Q: What is the target?

A: It is NADPH-dependent 7-cyano-7-deazaguanine reductase, an enzyme in the pathway that makes the tRNA nucleoside queuosine.

Q: The target sequence is: MNLHDELKSLGSGKTEYRYDQPDAALLERFPNPYNRPEINPNQVSGKLNITCPEFTSLCPITGQPDFAIIVIDMEPAEWCVESKSLKLYLGSFRMHGEFHEACICRICNDLVNLLHPKWIRVEGRFTPRGGIPLWPVAEWNAA

The starting design, a 91-residue minibinder, is: SPQQEEYERIVRYMIKRLRKLLARLQKLEREDKGMSEEARKNARKLMKLIRGIIQALNEALEEGISELLFRQMVRHYKDLAEVVENFIAAQ

This is the structural model for those sequences.
């Protein structure tokens, strides 16, 4: 869900607005090419660093936008995330009111549920208020 | 710096436009006797969001504006302003 759709709902007055469920259904996956022997005959390890610099969510108390760089490090197993879908998914947080830590926890869980990677680390580099940066990190390991 | 001055000029323009939108919403809520309670609730929510971005813009003027922060603020401004204008027009 994006900002425009969410705020359109508010203007209609027909649907109750929900703050806490970004749209994980937007995420798409595809088979990891490293698992194809013709592409990866020596079984090299593949890791991804994905940097998403235009993340926005809302303070659930004040409605003030919180801006962040989302950094995702992972080693895929069977599945890779389709990059355009990840961008749309992260955009669905734009009008979502949730604390920094909860956003990062949710993103990590949604990616684990979709991809079941060997491991994943999600970091939110939120723009500081009052000069103290708060960078929550969520991690998950299959083993 | 000249880039910083340009960012600040655009940010001040956005604040001015947002204050005008806020005043229009306040007037609409105060004066439209036919506005449903649900529409009033939505108007109040939009006012809260406008105040939130105005606060973020004022903080950016005080603390410095990177190119990334500027792009983030402009994108949020455009999306919110469009939704508010559509809401007002629909009433």
């Amino acid at each position: 869900m994006n900002l425009h759709d969410e705020l359109k709902s508010l203007g209609s007055g027909k649907t109750e607005y929900r703050y806490d469920q970004p749209d994980a259904a937007l995420l798409e996956r595809f088979p990891n090419p490293y698992n194809r022997p013709e592409i990866n005959p020596n079984q090299v390890s593949g890791k991804l660093n994905i940097t998403c610099p235009e993340f926005t969510s809302l303070c659930p108390i004040t409605g003030q936008p919180d801006f962040a760089i989302i950094v995702i490090d992972m080693e895929p197993a069977e599945w890779c995330v389709e990059s355009k879908s990840l961008k749309l998914y992260l955009g669905s947080f734009r009008m979502h009111g949730e604390f920094h830590e909860a956003c990062i926890c949710r993103i990590c869980n949604d990616l684990v549920n979709l991809l079941h990677p060997k491991w994943i680390r999600v970091e939110g580099r939120f723009t500081p208020r009052g000069g103290i940066p708060l960078w929550p990190v969520a991690e998950w390991n299959a083993a | 710096s000249p880039q910083q001055e340009e960012y600040e000029r655009i940010v001040r323009y956005m604040i001015k436009r947002l204050r005008k939108l806020l005043a229009r919403l306040q007037k609409l809520e105060r004066e439209d006797k036919g506005m449903s309670e649900e529409a009033r609730k939505n108007a109040r929510k939009l006012m809260k969001l406008i105040r939130g971005i105005i606060q973020a813009l004022n903080e950016a003027l005080e603390e410095g504006i990177s190119e990334l922060l500027f792009r983030q603020m402009v994108r949020h401004y455009k999306d919110l302003a469009e939704v508010v204008e559509n809401f007002i027009a629909a009433q």

Where does it sit?

A: Its second and third helices face target strands carrying Leu58, Pro65 and Phe67, bordered by Glu54 and Met95 in loops and Arg94 in a helix. Every structure and effect on binding here is a computational prediction, not a measurement.

Q: How does the binder mutation Arg71→Glu stack up against the start?

A: Roughly level in predicted binding. This helix 3 position gives up its salt bridge to target Glu54, so that pairing seems dispensable. The start stays.

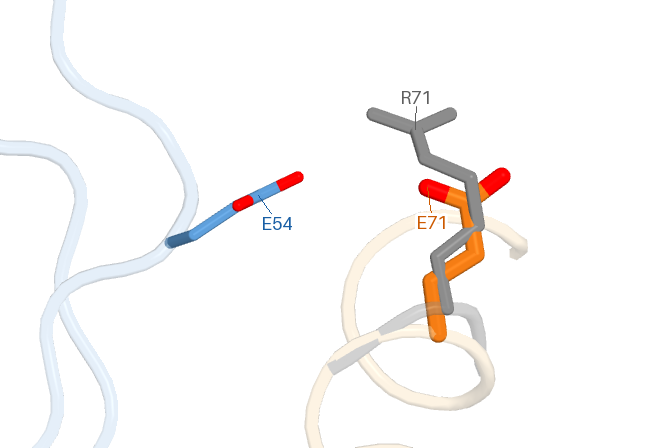
Arg71→Glu beside target Glu54, with the old side chain gray, the new one orange and target residues blue. Here and below, any dashes link polar atoms that lie close in one sampled model; some don't hold up in repeat predictions, and the text doesn't count them.

Q: Is Val83→Thr likely to reinforce the interaction?

A: No, the prediction leaves it as is, and valine stays. Valine, in helix 3, rests against target Leu7, while the similarly sized but polar threonine only grazes target Leu7 and Tyr17.

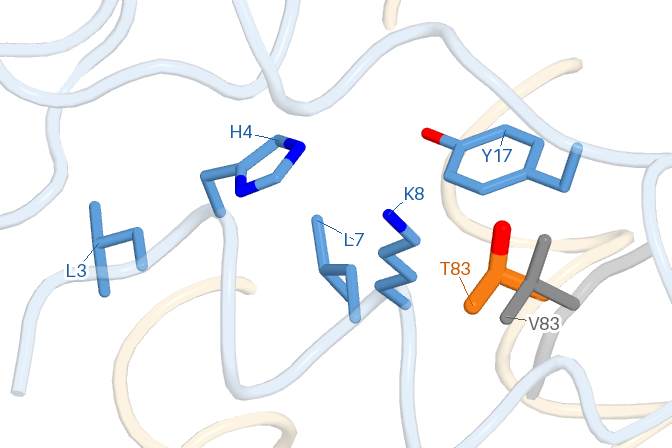
Val83→Thr with target residues including Leu7 and Tyr17.

Q: Is binding preserved in the Gln72→Ile/His76→Met/Glu82→Gln variant?

A: No, predicted binding is greatly reduced. Originally, binder Gln72 hydrogen-bonds to the target's Pro53 backbone, binder His76 lies against target Pro65, Phe67 and Met95, and binder Glu82 is peripheral. Isoleucine's side chain cannot make that hydrogen bond, but the variant has no reliable placement, and none of these helix 3 mutations can be blamed alone.

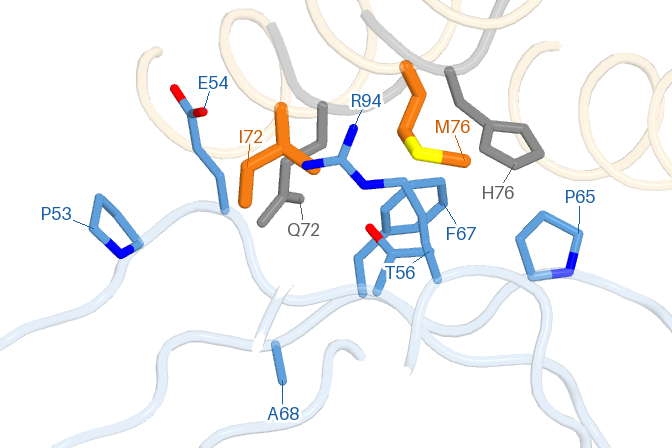
Gln72→Ile/His76→Met near target Pro53, Pro65 and Phe67.

Q: Would you expect Asn42→Tyr/Gln55→Leu/Glu59→Gln to loosen the hold?

A: No, the modelled hold is about unchanged. Along helix 2, position 42 leaves target Leu10, and position 59 loses its hydrogen bond to target Gln64, which position 55 still touches. The binder shifts and gains contacts with target Leu58 and Thr56, perhaps compensating. The mutations are not kept.

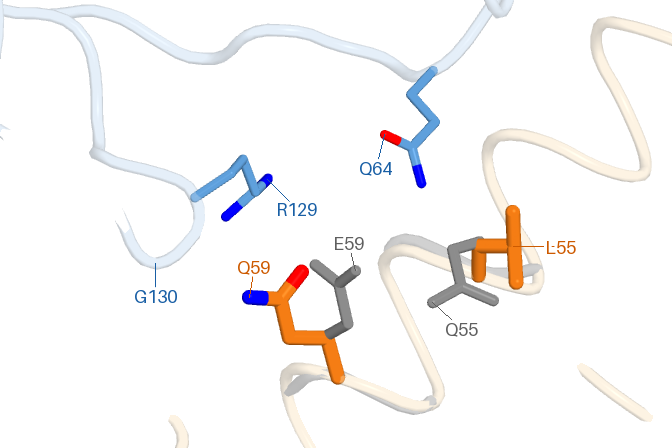
Gln55→Leu/Glu59→Gln near target Gln64, Arg129 and Gly130, with the old binder overlaid on the new pose.

Q: Does Gln72→Tyr give better affinity?

A: No, predicted affinity is far poorer, and the binder's placement becomes uncertain. Glutamine both bonds to the target's Pro53 backbone and touches its Phe67, a fit that a bulky, rigid ring probably cannot reproduce.

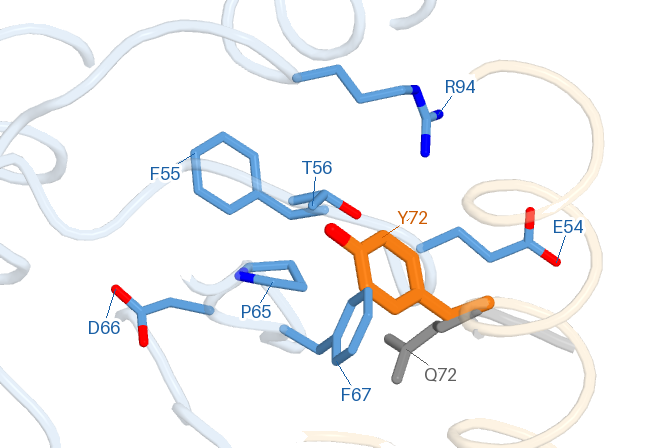
Gln72→Tyr near target Glu54, Thr56 and Phe67, with the variant overlaid on the earlier pose.

Q: I'm worried Leu80→Met might wreck binding. Should I be?

A: No, it is predicted to leave binding much the same. Leucine, in helix 3, has no lasting target contact, whereas flexible methionine reaches target Met95. Among other rearrangements, binder Gln72 switches its hydrogen bond from target Pro53 to Thr127. With no net gain, leucine stays.

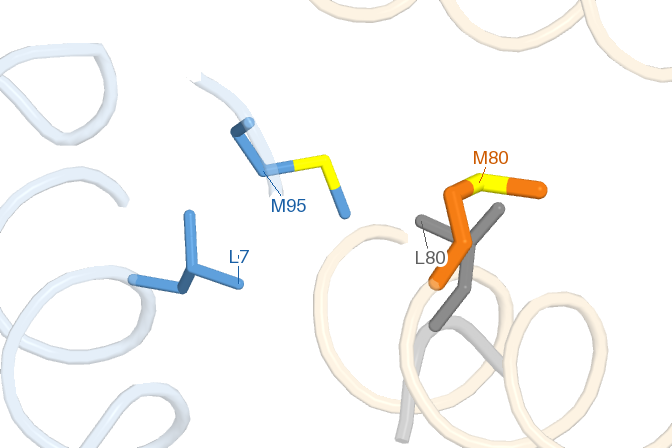
Leu80→Met with target Leu7 and Met95.

Q: How does Arg75→Lys compare with the best design so far?

A: It comes out ahead in predicted binding and is carried forward. Arginine, in helix 3, forms a salt bridge with target Glu54 but sits near the positive target Arg94. Lysine loses the bridge and settles against Arg94, while binder Ala56 and His76 gain contacts with target Gln64 and Thr56, respectively. The like charges remain close, so packing may explain more than charge does.

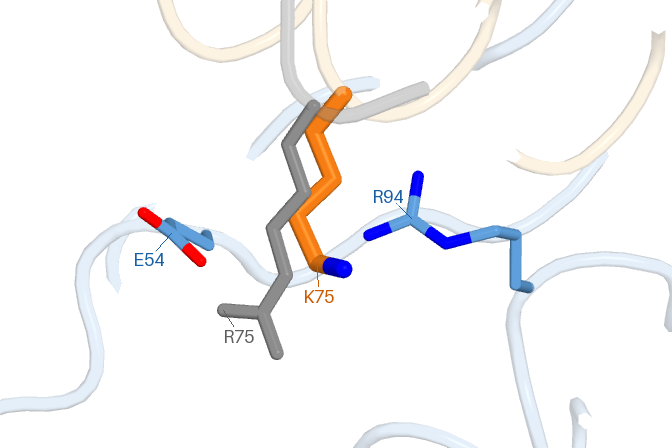
Arg75→Lys with target Glu54 and Arg94.

Q: Is the interaction likely to be reinforced by Leu49→Ile?

A: Yes, it is predicted to be greatly reinforced, making this the best design so far. Leucine, in helix 2, touches target Leu58; isoleucine reaches target Met95 as well. The binder shifts, bringing its Asp79 against target Tyr19 and giving up contacts with target Gln64. Isoleucine branches closer to the backbone, a shape that may fit this hydrophobic patch better.

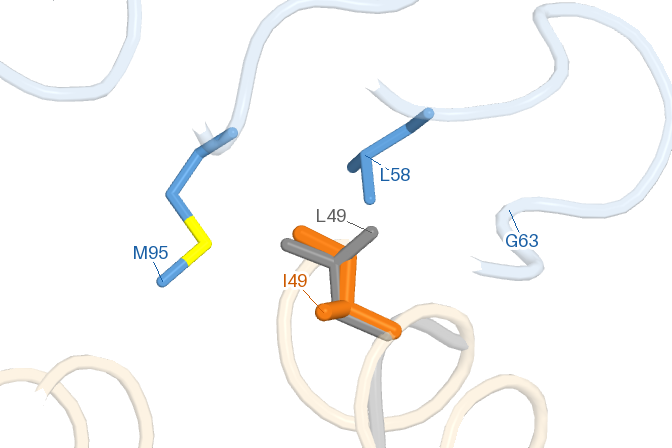
Leu49→Ile near target Leu58 and Met95, with the old binder overlaid on the new pose.

Q: Does the Gln72→Leu/His76→Tyr/Glu82→Tyr variant preserve binding?

A: No, computed binding falls sharply. Leucine still touches target Phe67 but lacks the bond to target Pro53. Binder Tyr76 trades the target's Pro65, Phe67 and Met95 for its Arg94, and binder Tyr82 trades backbone hydrogen bonds at target Lys14 and Thr15 for contact with target His4 and Leu7. The whole binder also moves, so the cause cannot be narrowed to one mutation.

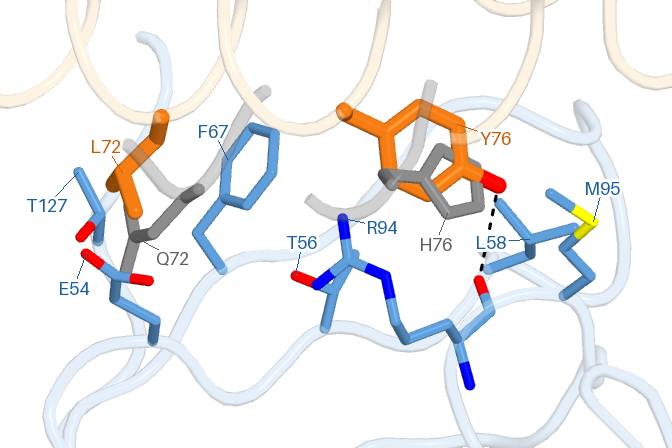
Gln72→Leu/His76→Tyr near target Glu54, Thr56, Phe67 and Arg94.

Q: Would going back with Lys75→Arg loosen the hold?

A: No, the expected hold is about the same, and lysine stays. It now only brushes target Glu54 and Arg94. Arginine restores the Glu54 salt bridge but approaches the target's positive Lys87 and Arg94, so attraction and repulsion may cancel. Lysine's earlier advantage apparently depends on its surroundings.

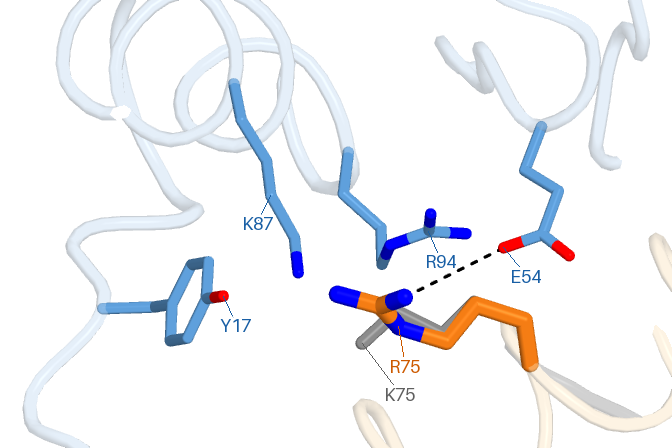
Lys75→Arg with target Glu54, Lys87 and Arg94.

Q: Does Tyr13→Lys/Lys75→Arg/Leu80→Phe improve affinity?

A: No, predicted affinity is much poorer. Position 13, in helix 1, loses target His4 and Leu7, arginine pairs with target Glu54, and phenylalanine touches target Met95, as leucine now does. The binder's Gln72 hydrogen bond and its contact with target Tyr19 disappear. Arginine alone is neutral, which points to the other mutations or the combination.

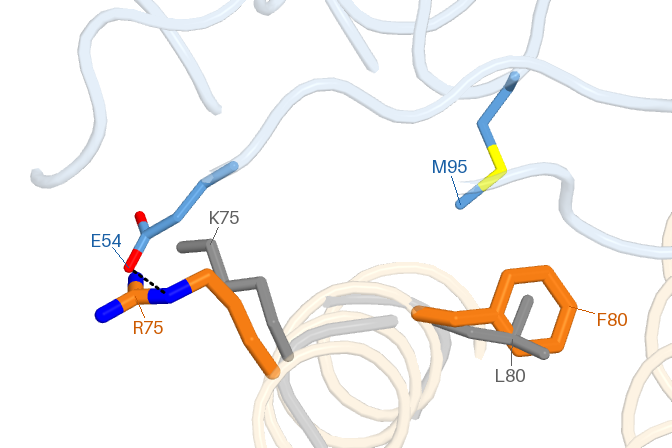
Lys75→Arg/Leu80→Phe near target Glu54 and Met95, with the old binder overlaid on the new pose.

Q: Should I worry about Met14→Ile?

A: Yes, binding is predicted to worsen. Neither residue at this helix 1 position keeps contact with the target, yet binder Leu68 leaves target Ile69 and binder Gln72 loses its bond to target Pro53. The effect may travel through the binder's own packing.

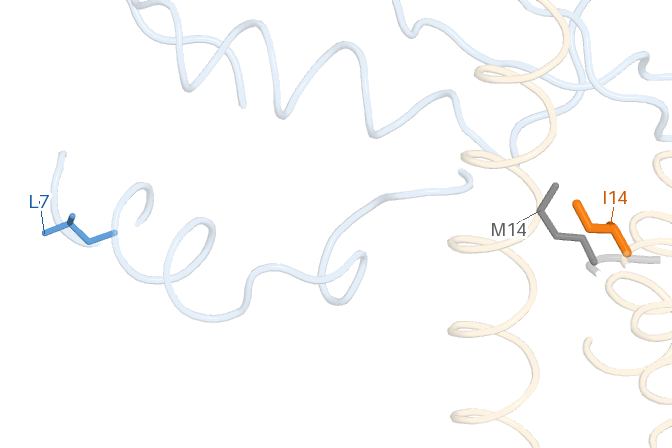
Met14→Ile with target Leu7.

Q: Where does Glu63→Phe stand against the best design so far?

A: Behind it in predicted binding. Glutamate, in helix 2, skims target Gly130, and phenylalanine finds no stable partner. Binder Lys48 gains contacts while binder Gln72 loses its hydrogen bond, but the local contacts do not explain the decline.

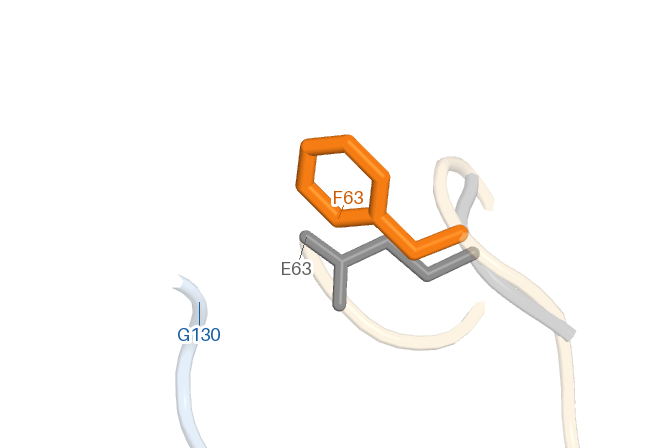
Glu63→Phe with target Gly130.

Q: Might Met14→Phe reinforce the interaction?

A: No, it is predicted to undermine it severely. Position 14 still does not engage the target, but the losses seen with isoleucine recur, and binder Lys48 also loses its hydrogen bond to the target's Ile61 backbone. Flexible methionine may support the helices in a way neither stiffer replacement can.

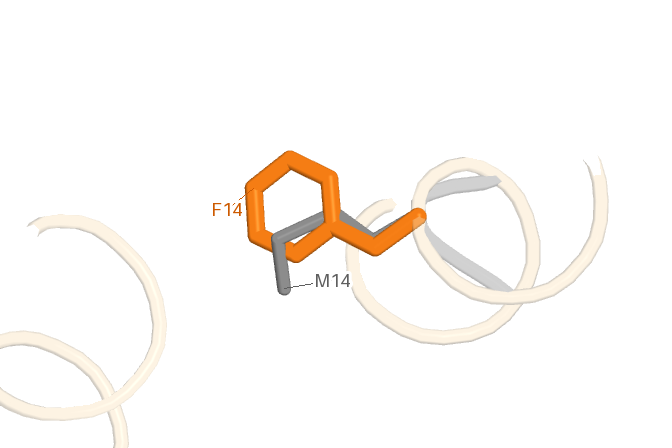
Met14→Phe, with the old binder overlaid on the new pose and no target residue near enough to draw.

Q: Is binding preserved with Lys45→Arg?

A: Yes, essentially preserved in the prediction. Lysine, in helix 2, has no persistent target contact, while arginine hydrogen-bonds to the target's Met95 backbone. An extra bond need not help, perhaps because it replaces bonds to water. Lysine stays.

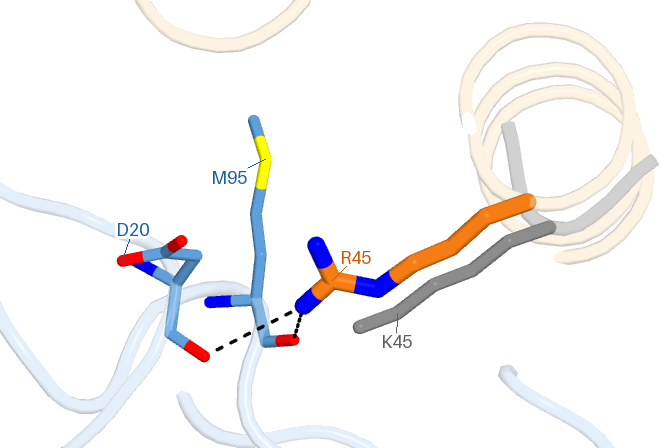
Lys45→Arg with target Asp20 and Met95.

Q: Would you expect Leu80→Glu to loosen the hold?

A: Yes, the modelled hold loosens greatly. Glutamate exchanges hydrophobic contact with target Met95 for a salt bridge to target Arg94. The binder shifts, gaining some contacts but losing those with target Ile61, Thr62 and Ile69. Since methionine is tolerated in the starting design, a charge here is probably the problem.

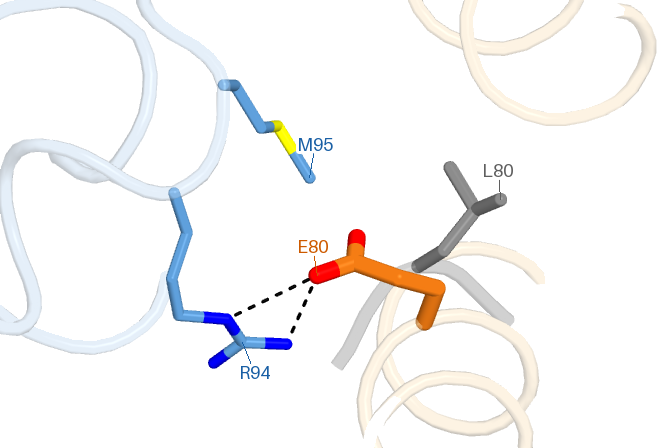
Leu80→Glu with target Arg94 and Met95.

Q: Does Tyr13→Glu/Ile53→Phe/Ala56→Arg give better affinity than the best design so far?

A: Yes, predicted affinity is better, and all three are kept. In helix 2, phenylalanine lies against target Pro65, which isoleucine hardly reaches, and arginine retains alanine's contact with that proline while extending to target Arg129. Position 13 loses target His4 and Leu7. Aromatic rings often stack well on proline, which may help, though no variant separates these mutations.

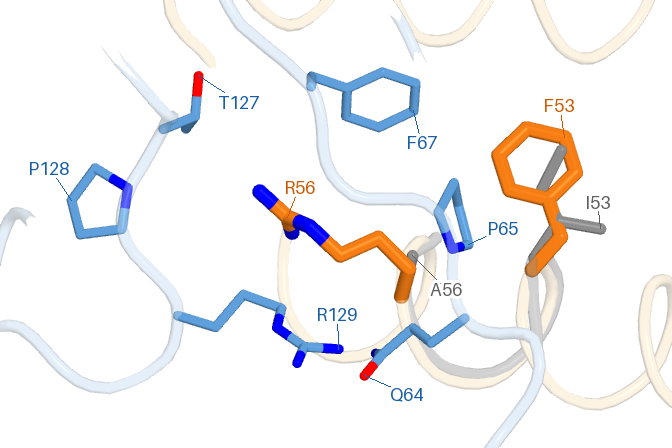
Ile53→Phe/Ala56→Arg near target Pro65 and Arg129.

Q: Which design is best overall?

A: That last variant, predicted to bind far better than the start. It carries Tyr13→Glu/Leu49→Ile/Ile53→Phe/Ala56→Arg/Arg75→Lys.

Its sequence is: SPQQEEYERIVREMIKRLRKLLARLQKLEREDKGMSEEARKNARKLMKIIRGFIQRLNEALEEGISELLFRQMVKHYKDLAEVVENFIAAQ

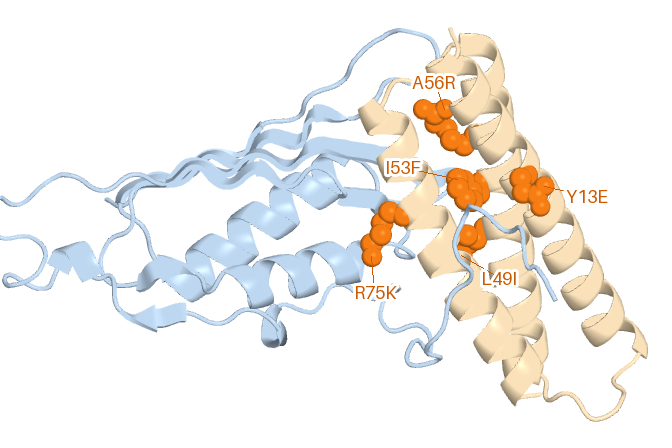
The final complex, with the target pale blue, the binder pale orange and side chains that differ from the start as orange spheres.

Q: So what does this target want from a binder?

A: The predictions favor closely fitted hydrophobic cover: binder Ile49 on target Leu58 and Met95, an uncharged side chain such as binder Leu80 beside that methionine, and binder Leu69 and Met73 on target Phe67. Binder Phe53 and Arg56 cover target Pro65, though they are supported only as part of a combination.

They also favor keeping the binder's polar anchors, with Gln72 bonding to the target's Pro53 backbone and binder Lys48 to the target's Ile61 backbone. In the best design, binder His76 and Asp79 both engage target Arg94, and lysine at binder position 75 does at least as well as arginine.

They disfavor tyrosine at binder position 72, glutamate at 80, phenylalanine at 63, and isoleucine or phenylalanine at 14, even though that position makes no steady target contact. An added salt bridge or hydrogen bond is not enough by itself to improve predicted binding.